# Shaping a minibinder against a halobacterial DUF2795 protein

The surface covered on this target, a DUF2795 domain-containing protein from Halobacteria, is mostly helical, with a strand and loops alongside. It mixes aliphatic side chains and tyrosines with polar and charged groups.

Target sequence: MEKTIKLSRVESVLEDLSYPLTRHDAAAALDGVTVLMADGNADLGEMVRNCLPSEFADATDLYYELNNAMPIEAVGEPRQSDGDA

Starting binder, 71 residues: SLELTREVIEFGYNGAKLLKEKASSIDPADVKERARRALAFLDSLVARHPASEEGMRMYEEAKAIVEEILQ

Computed backbone of the complex, before any changes:
Amino acid sequence: MEKTIKLSRVESVLEDLSYPLTRHDAAAALDGVTVLMADGNADLGEMVRNCLPSEFADATDLYYELNNAMPIEAVGEPRQSDGDA
Amino acid sequence: SLELTREVIEFGYNGAKLLKEKASSIDPADVKERARRALAFLDSLVARHPASEEGMRMYEEAKAIVEEILQ
């Protein structure tokens, strides 16, 4: 798996995973994969950890949830999720 | 860069399309909240990063989808 990818590659990367897939296993599989953003980058595994569902039925589900969890850093401003309430 | 900005816009556009497709299977309040977040993301992106003519067209298409959801 490539270490640094463009956003246009994310969907195909997710399709290489085996579903159904837990959030924990998805994050572990994608850890260290850097996604290039408009003015910076993000770790794909961290983006998965910021998703709310605990599992994903297929690549489309995970892609949808990543989109909903899209960090503000995609626009050049860092966003950190602490993951607690 | 214009290329990376367009890719981020396209990502947002794909997300808006998926949200519209999934809307009937999701709690309506959650759909609206996700749509508001998508709109804020897209607006913030183009406010900070110049987009090509193609990127702006895609932004406008994505925004139209999100605004339709929010009606």

The binder's first helix runs past target K6, L7, S8 and M37 toward target Y63, Y64 and N67, while its second helix meets target N68, M70 and V75. All structures and binding outcomes here are computed predictions, and none comes from an experiment.

Each mutant is built on and compared with the template, the best design so far, and its changes carry forward only if it ranks higher. Residues belong to the binder unless marked as the target's.

## 1. K22->R and R37->I

What happens when K22->R is paired with R37->I? The mutant outperforms the start in silico and becomes the template. R22 keeps the lysine's salt bridge to target D61 and its contact with target Y64. R37 sits near the like-charged target R79, whereas I37 rests against target P71 and I72. Trading repulsion for nonpolar contact plausibly helps, though neither change is tested alone.

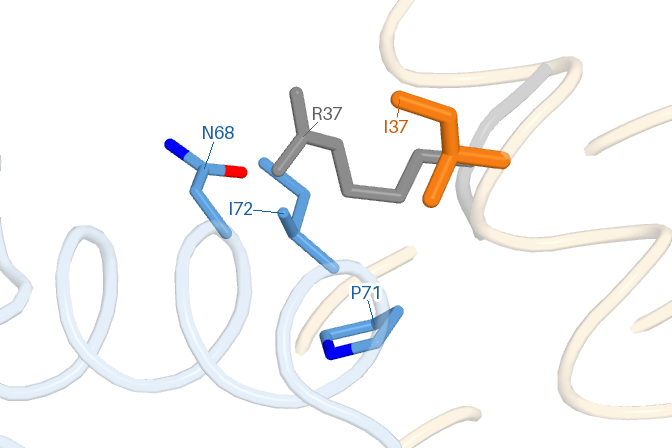
R37->I near target N68, P71 and I72, with the old side chain gray, the new one orange and target residues blue. Here and below, any dashes link polar atoms that lie close in one sampled model; the text follows the consensus of the predictions, so the two can differ.

## 2. V8->M

Does the longer side chain of V8->M matter? The prediction is essentially unchanged, so valine stays. Both residues touch target L7, M37 and A38, suggesting that flexible methionine fits without adding much.

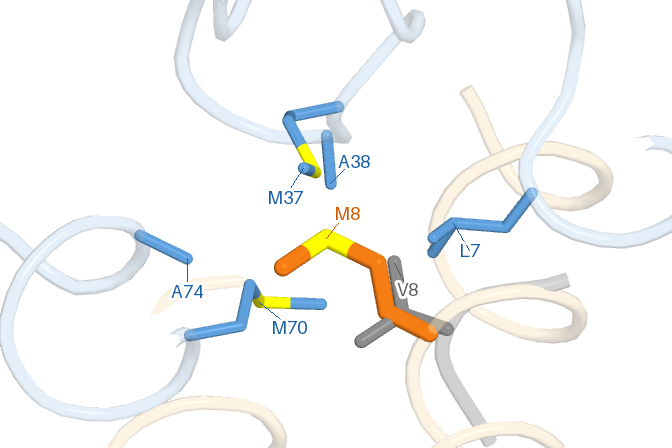
V8->M with target L7, M37, A38, M70 and A74.

## 3. L18->F

Would L18->F suit a position facing two tyrosines? It is predicted to destabilize the complex greatly. Leucine lies against target Y63 and Y64, while phenylalanine meets target Y64 and N67, and distant L4 leaves target L36 and M37. The ring appears to displace the helix.

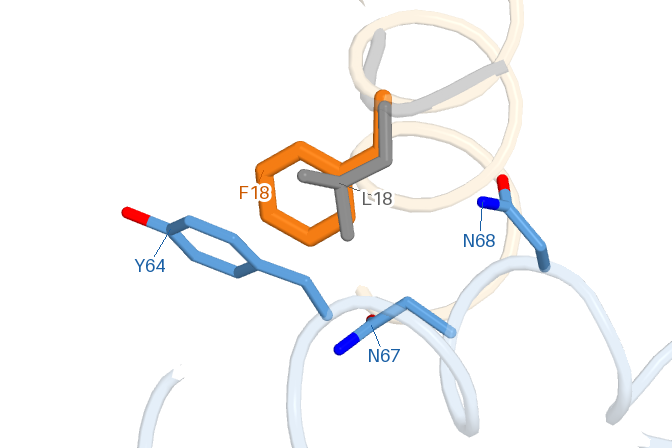
L18->F near target Y64, N67 and N68, with the old binder laid onto the new pose.

## 4. V66->L

Can V66->L, in the third helix, make a difference? The predicted effect is positive, and L66 joins the template. Neither residue keeps a steady hold on the target, and V8 loses touch with target M37 and A38, so the contacts do not explain the gain.

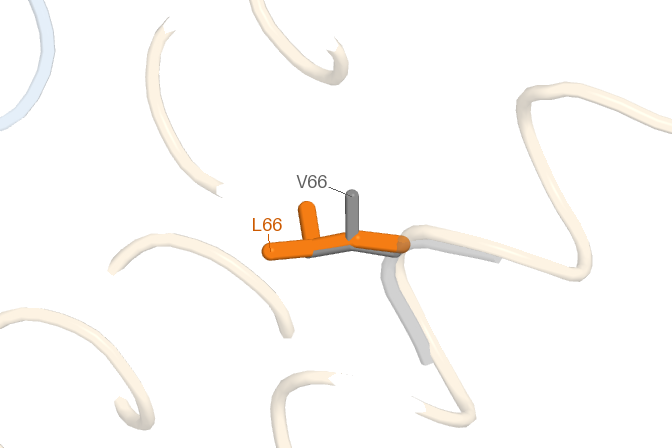
V66->L, with the old binder superposed on the new pose.

## 5. V8->F

How does V8->F fare? It comes out far behind in the prediction. Valine touches target L7, but the mutant cannot be placed reliably. Since methionine is tolerated, the rigid bulk of the ring may be the difficulty.

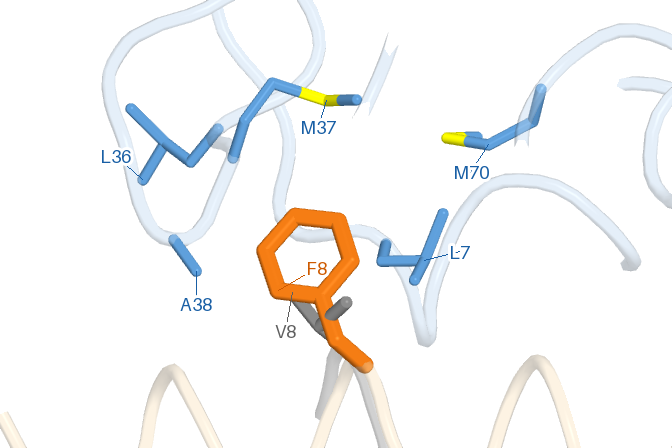
V8->F with target L7, L36, M37, A38 and M70.

## 6. G15->N and L19->F

What about G15->N together with L19->F? The pair is far inferior by the score, and its position on the target is uncertain. In the template, the G15 backbone hydrogen-bonds to target N67, and L19 only grazes target Y64. Either enlargement could crowd the interface.

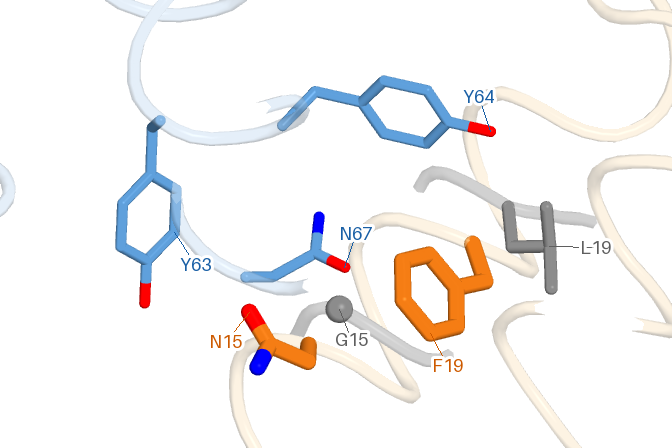
G15->N and L19->F beside target Y63, Y64 and N67.

## 7. H49->Y

Can one polar ring replace another through H49->Y? The mutant underperforms in silico. Like histidine, tyrosine touches target A38 and hydrogen-bonds to target D39. However, R48 loses its salt bridge to target D39 and I37 leaves target I72, so the larger ring may unsettle other contacts.

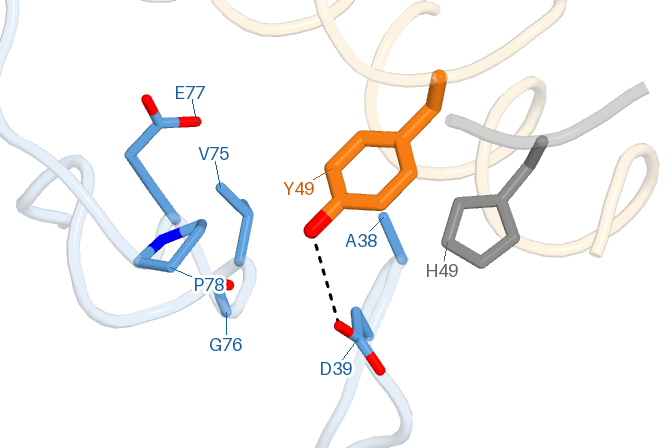
H49->Y among target A38, D39, V75 and E77.

## 8. N14->I

What follows when N14->I makes a polar position hydrophobic? The predicted effect is strongly negative. Isoleucine still touches target Y63 but cannot form asparagine's hydrogen bond to it, and L18 loses that tyrosine too. The amide probably helps align the helix.

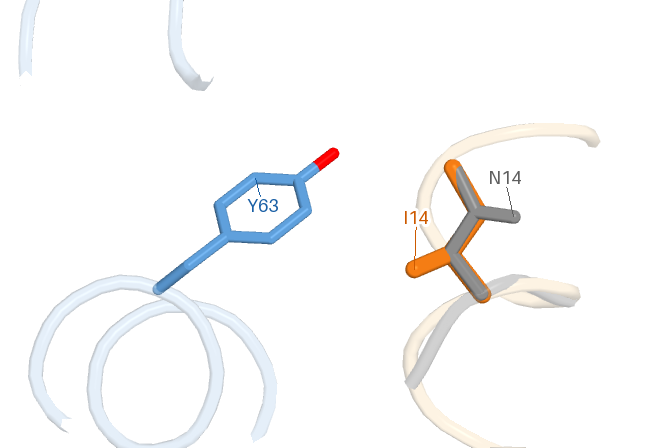
N14->I beside target Y63.

## 9. K32->R

Does K32->R, which keeps the positive charge, shift anything? The mutant is about level by the score, and lysine stays. Neither side chain makes lasting contact with the target.

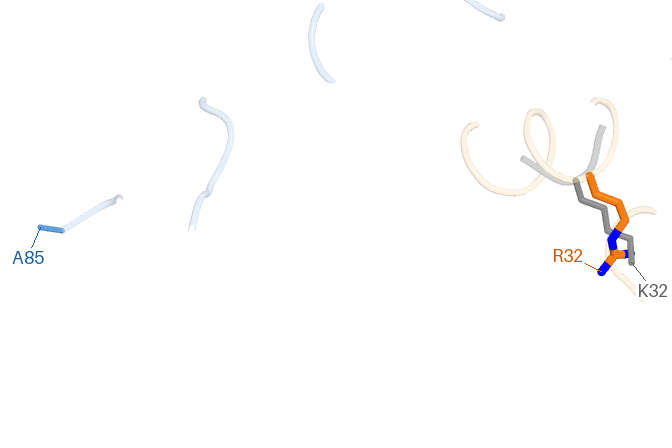
K32->R with target A85.

## 10. E7->A and R34->E

What do E7->A and R34->E do together? They are predicted to destabilize the complex severely. E7 hydrogen-bonds to target S8 and to the backbone of target L7 and S8, which alanine's side chain cannot do. The binder adopts a different pose, and position 34 trades target Y64 and N68 for a salt bridge with target R9. Either change could be responsible.

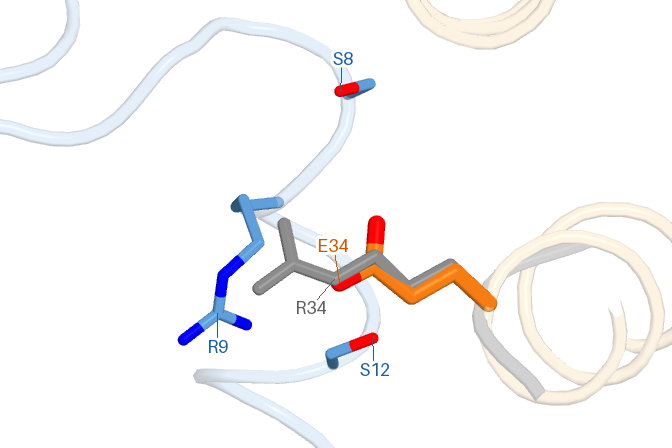
R34->E near target S8, R9 and S12, with the old binder laid onto the new pose.

## 11. F11->S

How does a small polar residue do, in F11->S? It underperforms heavily in silico. Phenylalanine contacts target L7, Y63, L66, N67 and M70, whereas serine only touches target L7 and hydrogen-bonds to target N67. E7 and N14 also lose hydrogen bonds, suggesting that the ring seats its neighbors.

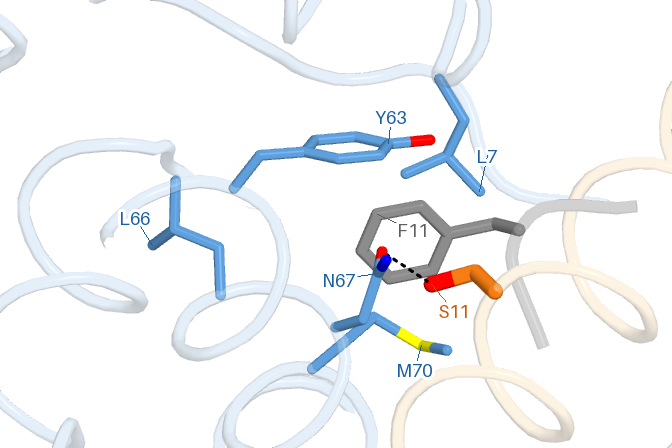
F11->S among target L7, Y63, L66, N67 and M70.

## 12. D30->V

Does removing a charge with D30->V register? This mutant comes out ahead in the prediction and is the new template. Position 30 has no steady target partner before or after. V8 regains target M37, but the cause of the improvement remains unclear.

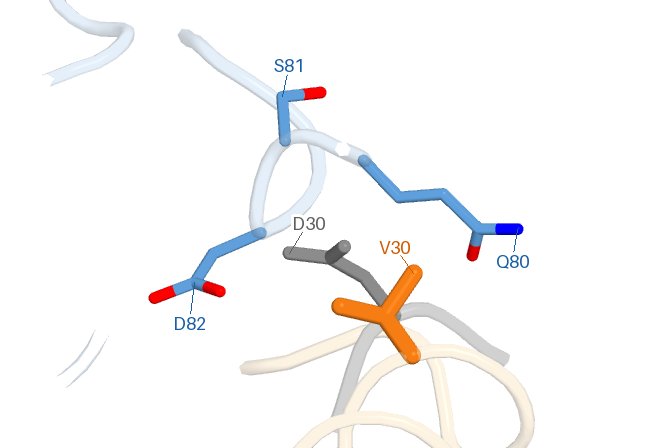
D30->V with target Q80, S81 and D82.

## 13. H49->F

What of a nonpolar ring, through H49->F? The mutant is inferior by the score. Phenylalanine stays against target A38 and D39 but gives up the hydrogen bond to the latter. Tyrosine keeps that bond and also falls behind, so histidine's smaller size may matter as well.

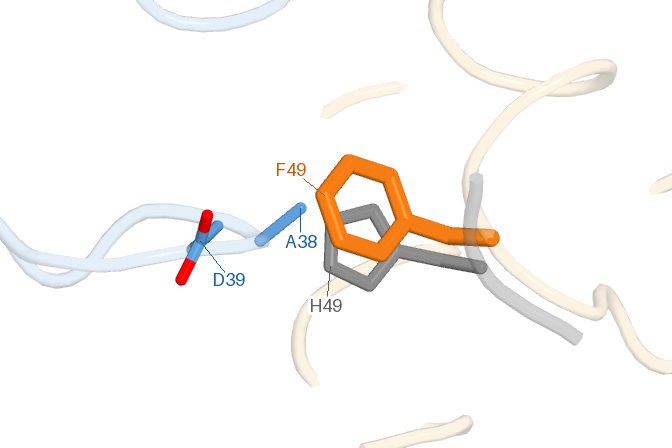
H49->F beside target A38 and D39.

## 14. L4->E

How is L4->E received near the start of the first helix? The predicted effect is large and negative. Leucine nestles against target L36 and M37, which glutamate merely brushes. A carboxylate is costly to pull out of water and probably suits this nonpolar patch poorly.

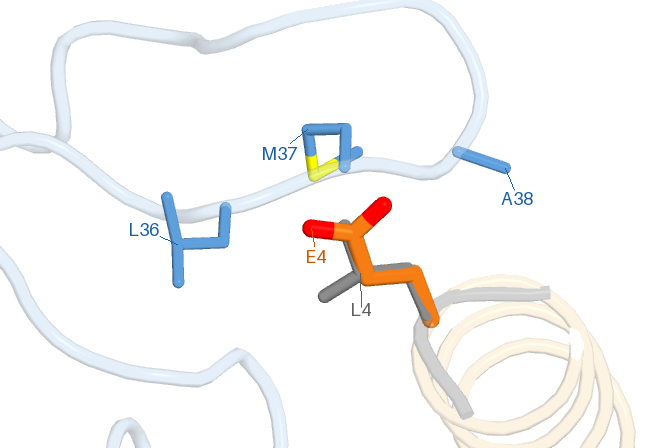
L4->E with target L36, M37 and A38.

## 15. I26->V

Does trimming one carbon with I26->V count? The mutant comes out behind in the prediction. Both loop residues only skim target Y64, so the contacts offer no explanation.

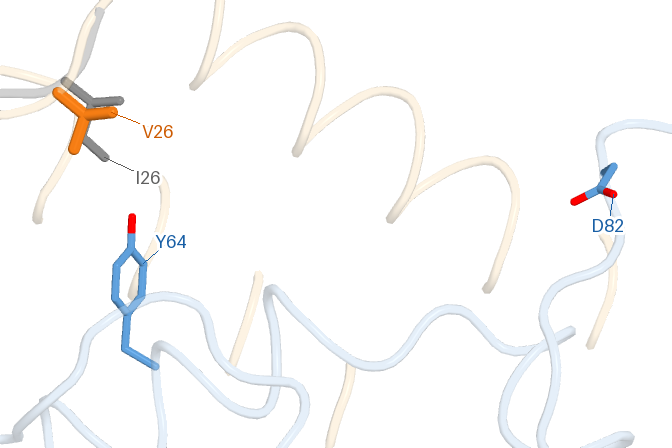
I26->V with target Y64 and D82.

## 16. L18->I

Are isomers interchangeable in L18->I? The mutant is much inferior by the score. Isoleucine keeps target Y64 but loses target Y63, and E7 loses its hydrogen bonds to target L7 and S8. Taken with phenylalanine, this suggests that leucine's shape matters beyond its hydrophobicity.

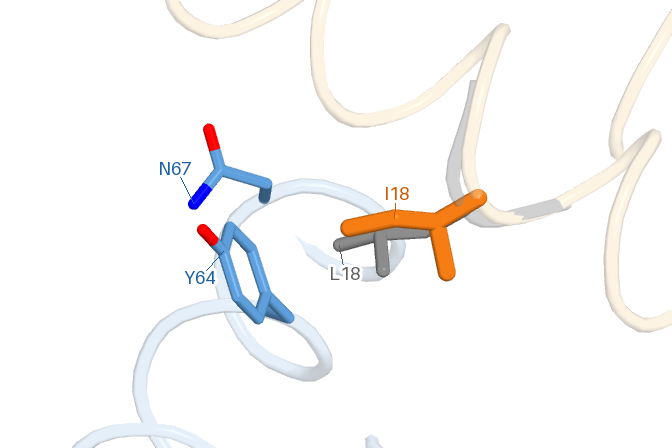
L18->I near target Y64 and N67, with the old binder superposed on the new pose.

## 17. V8->F and R34->H

What if V8->F comes with R34->H? The combination underperforms by a wide margin in silico. H34 keeps arginine's contact with target N68. F8 adds target A38 to valine's partners, but L4 leaves target L36 and M37. The earlier V8->F result points to the phenylalanine, although H34 may contribute.

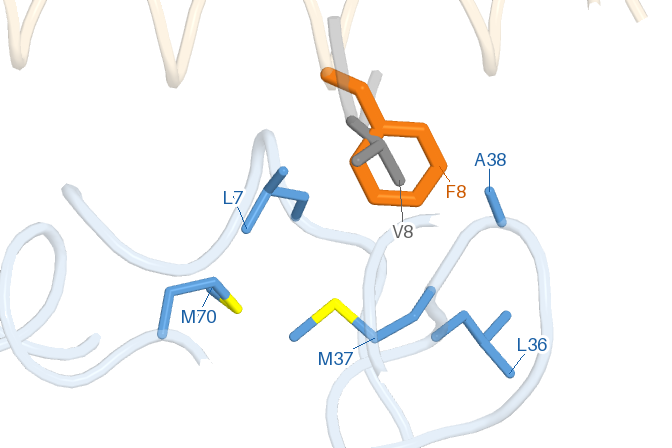
V8->F among target L7, L36, M37, A38 and M70.

## 18. I37->Y

How does I37->Y sit on the second helix? It is predicted to destabilize the complex. Tyrosine keeps target I72 but loses target P71, and F41 parts from target P71 and A74. Compact isoleucine seems to let this helix settle more closely.

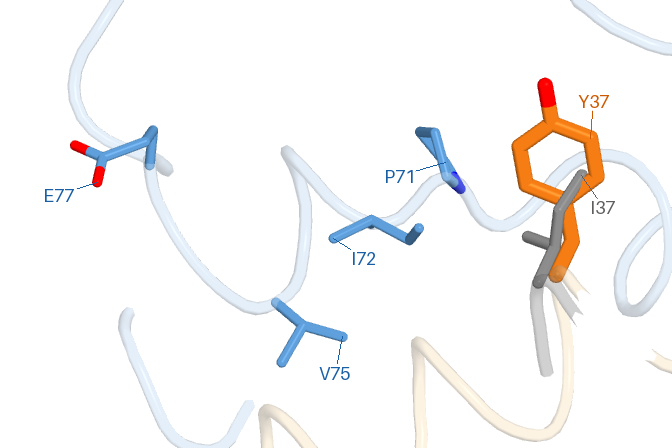
I37->Y near target P71, I72, V75 and E77.

## 19. D27->H

Does D27->H in the loop have an effect? The predicted effect is about neutral, and aspartate stays. Neither residue engages the target consistently.

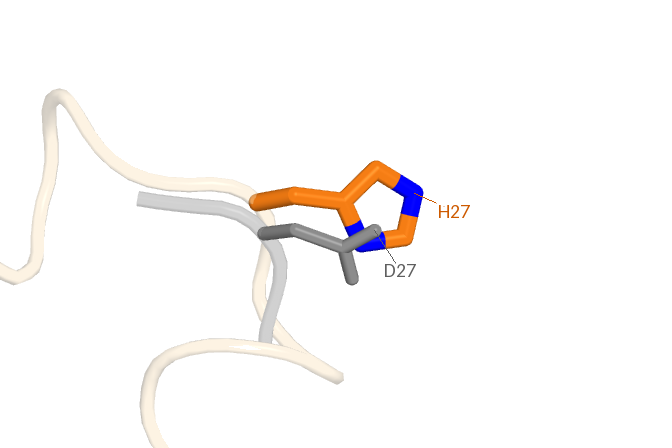
A close view of D27->H.

## What the target asks of a binder

The best design is mutant 12, which carries K22->R, R37->I, V66->L and D30->V. It far outperforms the start in silico, and its interface is predicted with confidence.

Final binder: SLELTREVIEFGYNGAKLLKERASSIDPAVVKERARIALAFLDSLVARHPASEEGMRMYEEAKAILEEILQ

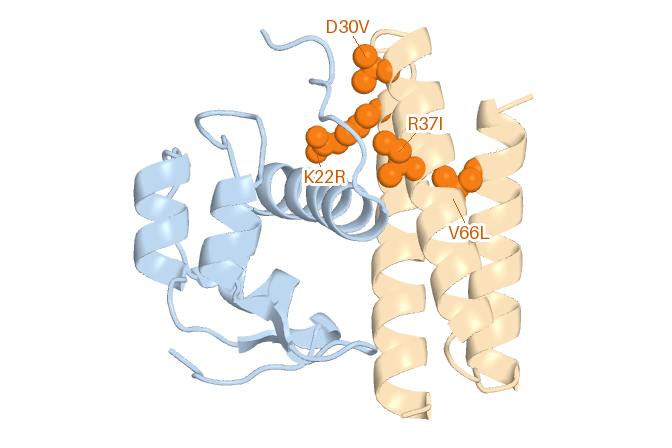
The final complex, with the target pale blue, the binder pale orange and side chains that differ from the start as orange spheres.

The predictions favor a first helix with a closely fitted hydrophobic face: leucine at 4 against target L36 and M37, valine or methionine at 8 against target L7, phenylalanine at 11 reaching target L7, Y63 and M70, and leucine at 18 across target Y63 and Y64. They also favor asparagine at 14, hydrogen-bonded to target Y63. E7, bonded to target L7 and S8, and G15, bonded to target N67, look worth keeping, though each is altered only alongside another change.

Around this core, the favored design places a positive charge at 22 by target D61, isoleucine at 37 and phenylalanine at 41 around target P71, and R48 and H49 by target D39. L66, V30 and I26 are preferred for reasons the contacts leave open.

The predictions argue against aromatic rings at 8, 18 and 37, larger rings at 49, isoleucine at 14 or 18, a negative charge at 4 and a small polar residue at 11. On this surface, modelled binding appears to depend on side-chain shape as well as chemical class.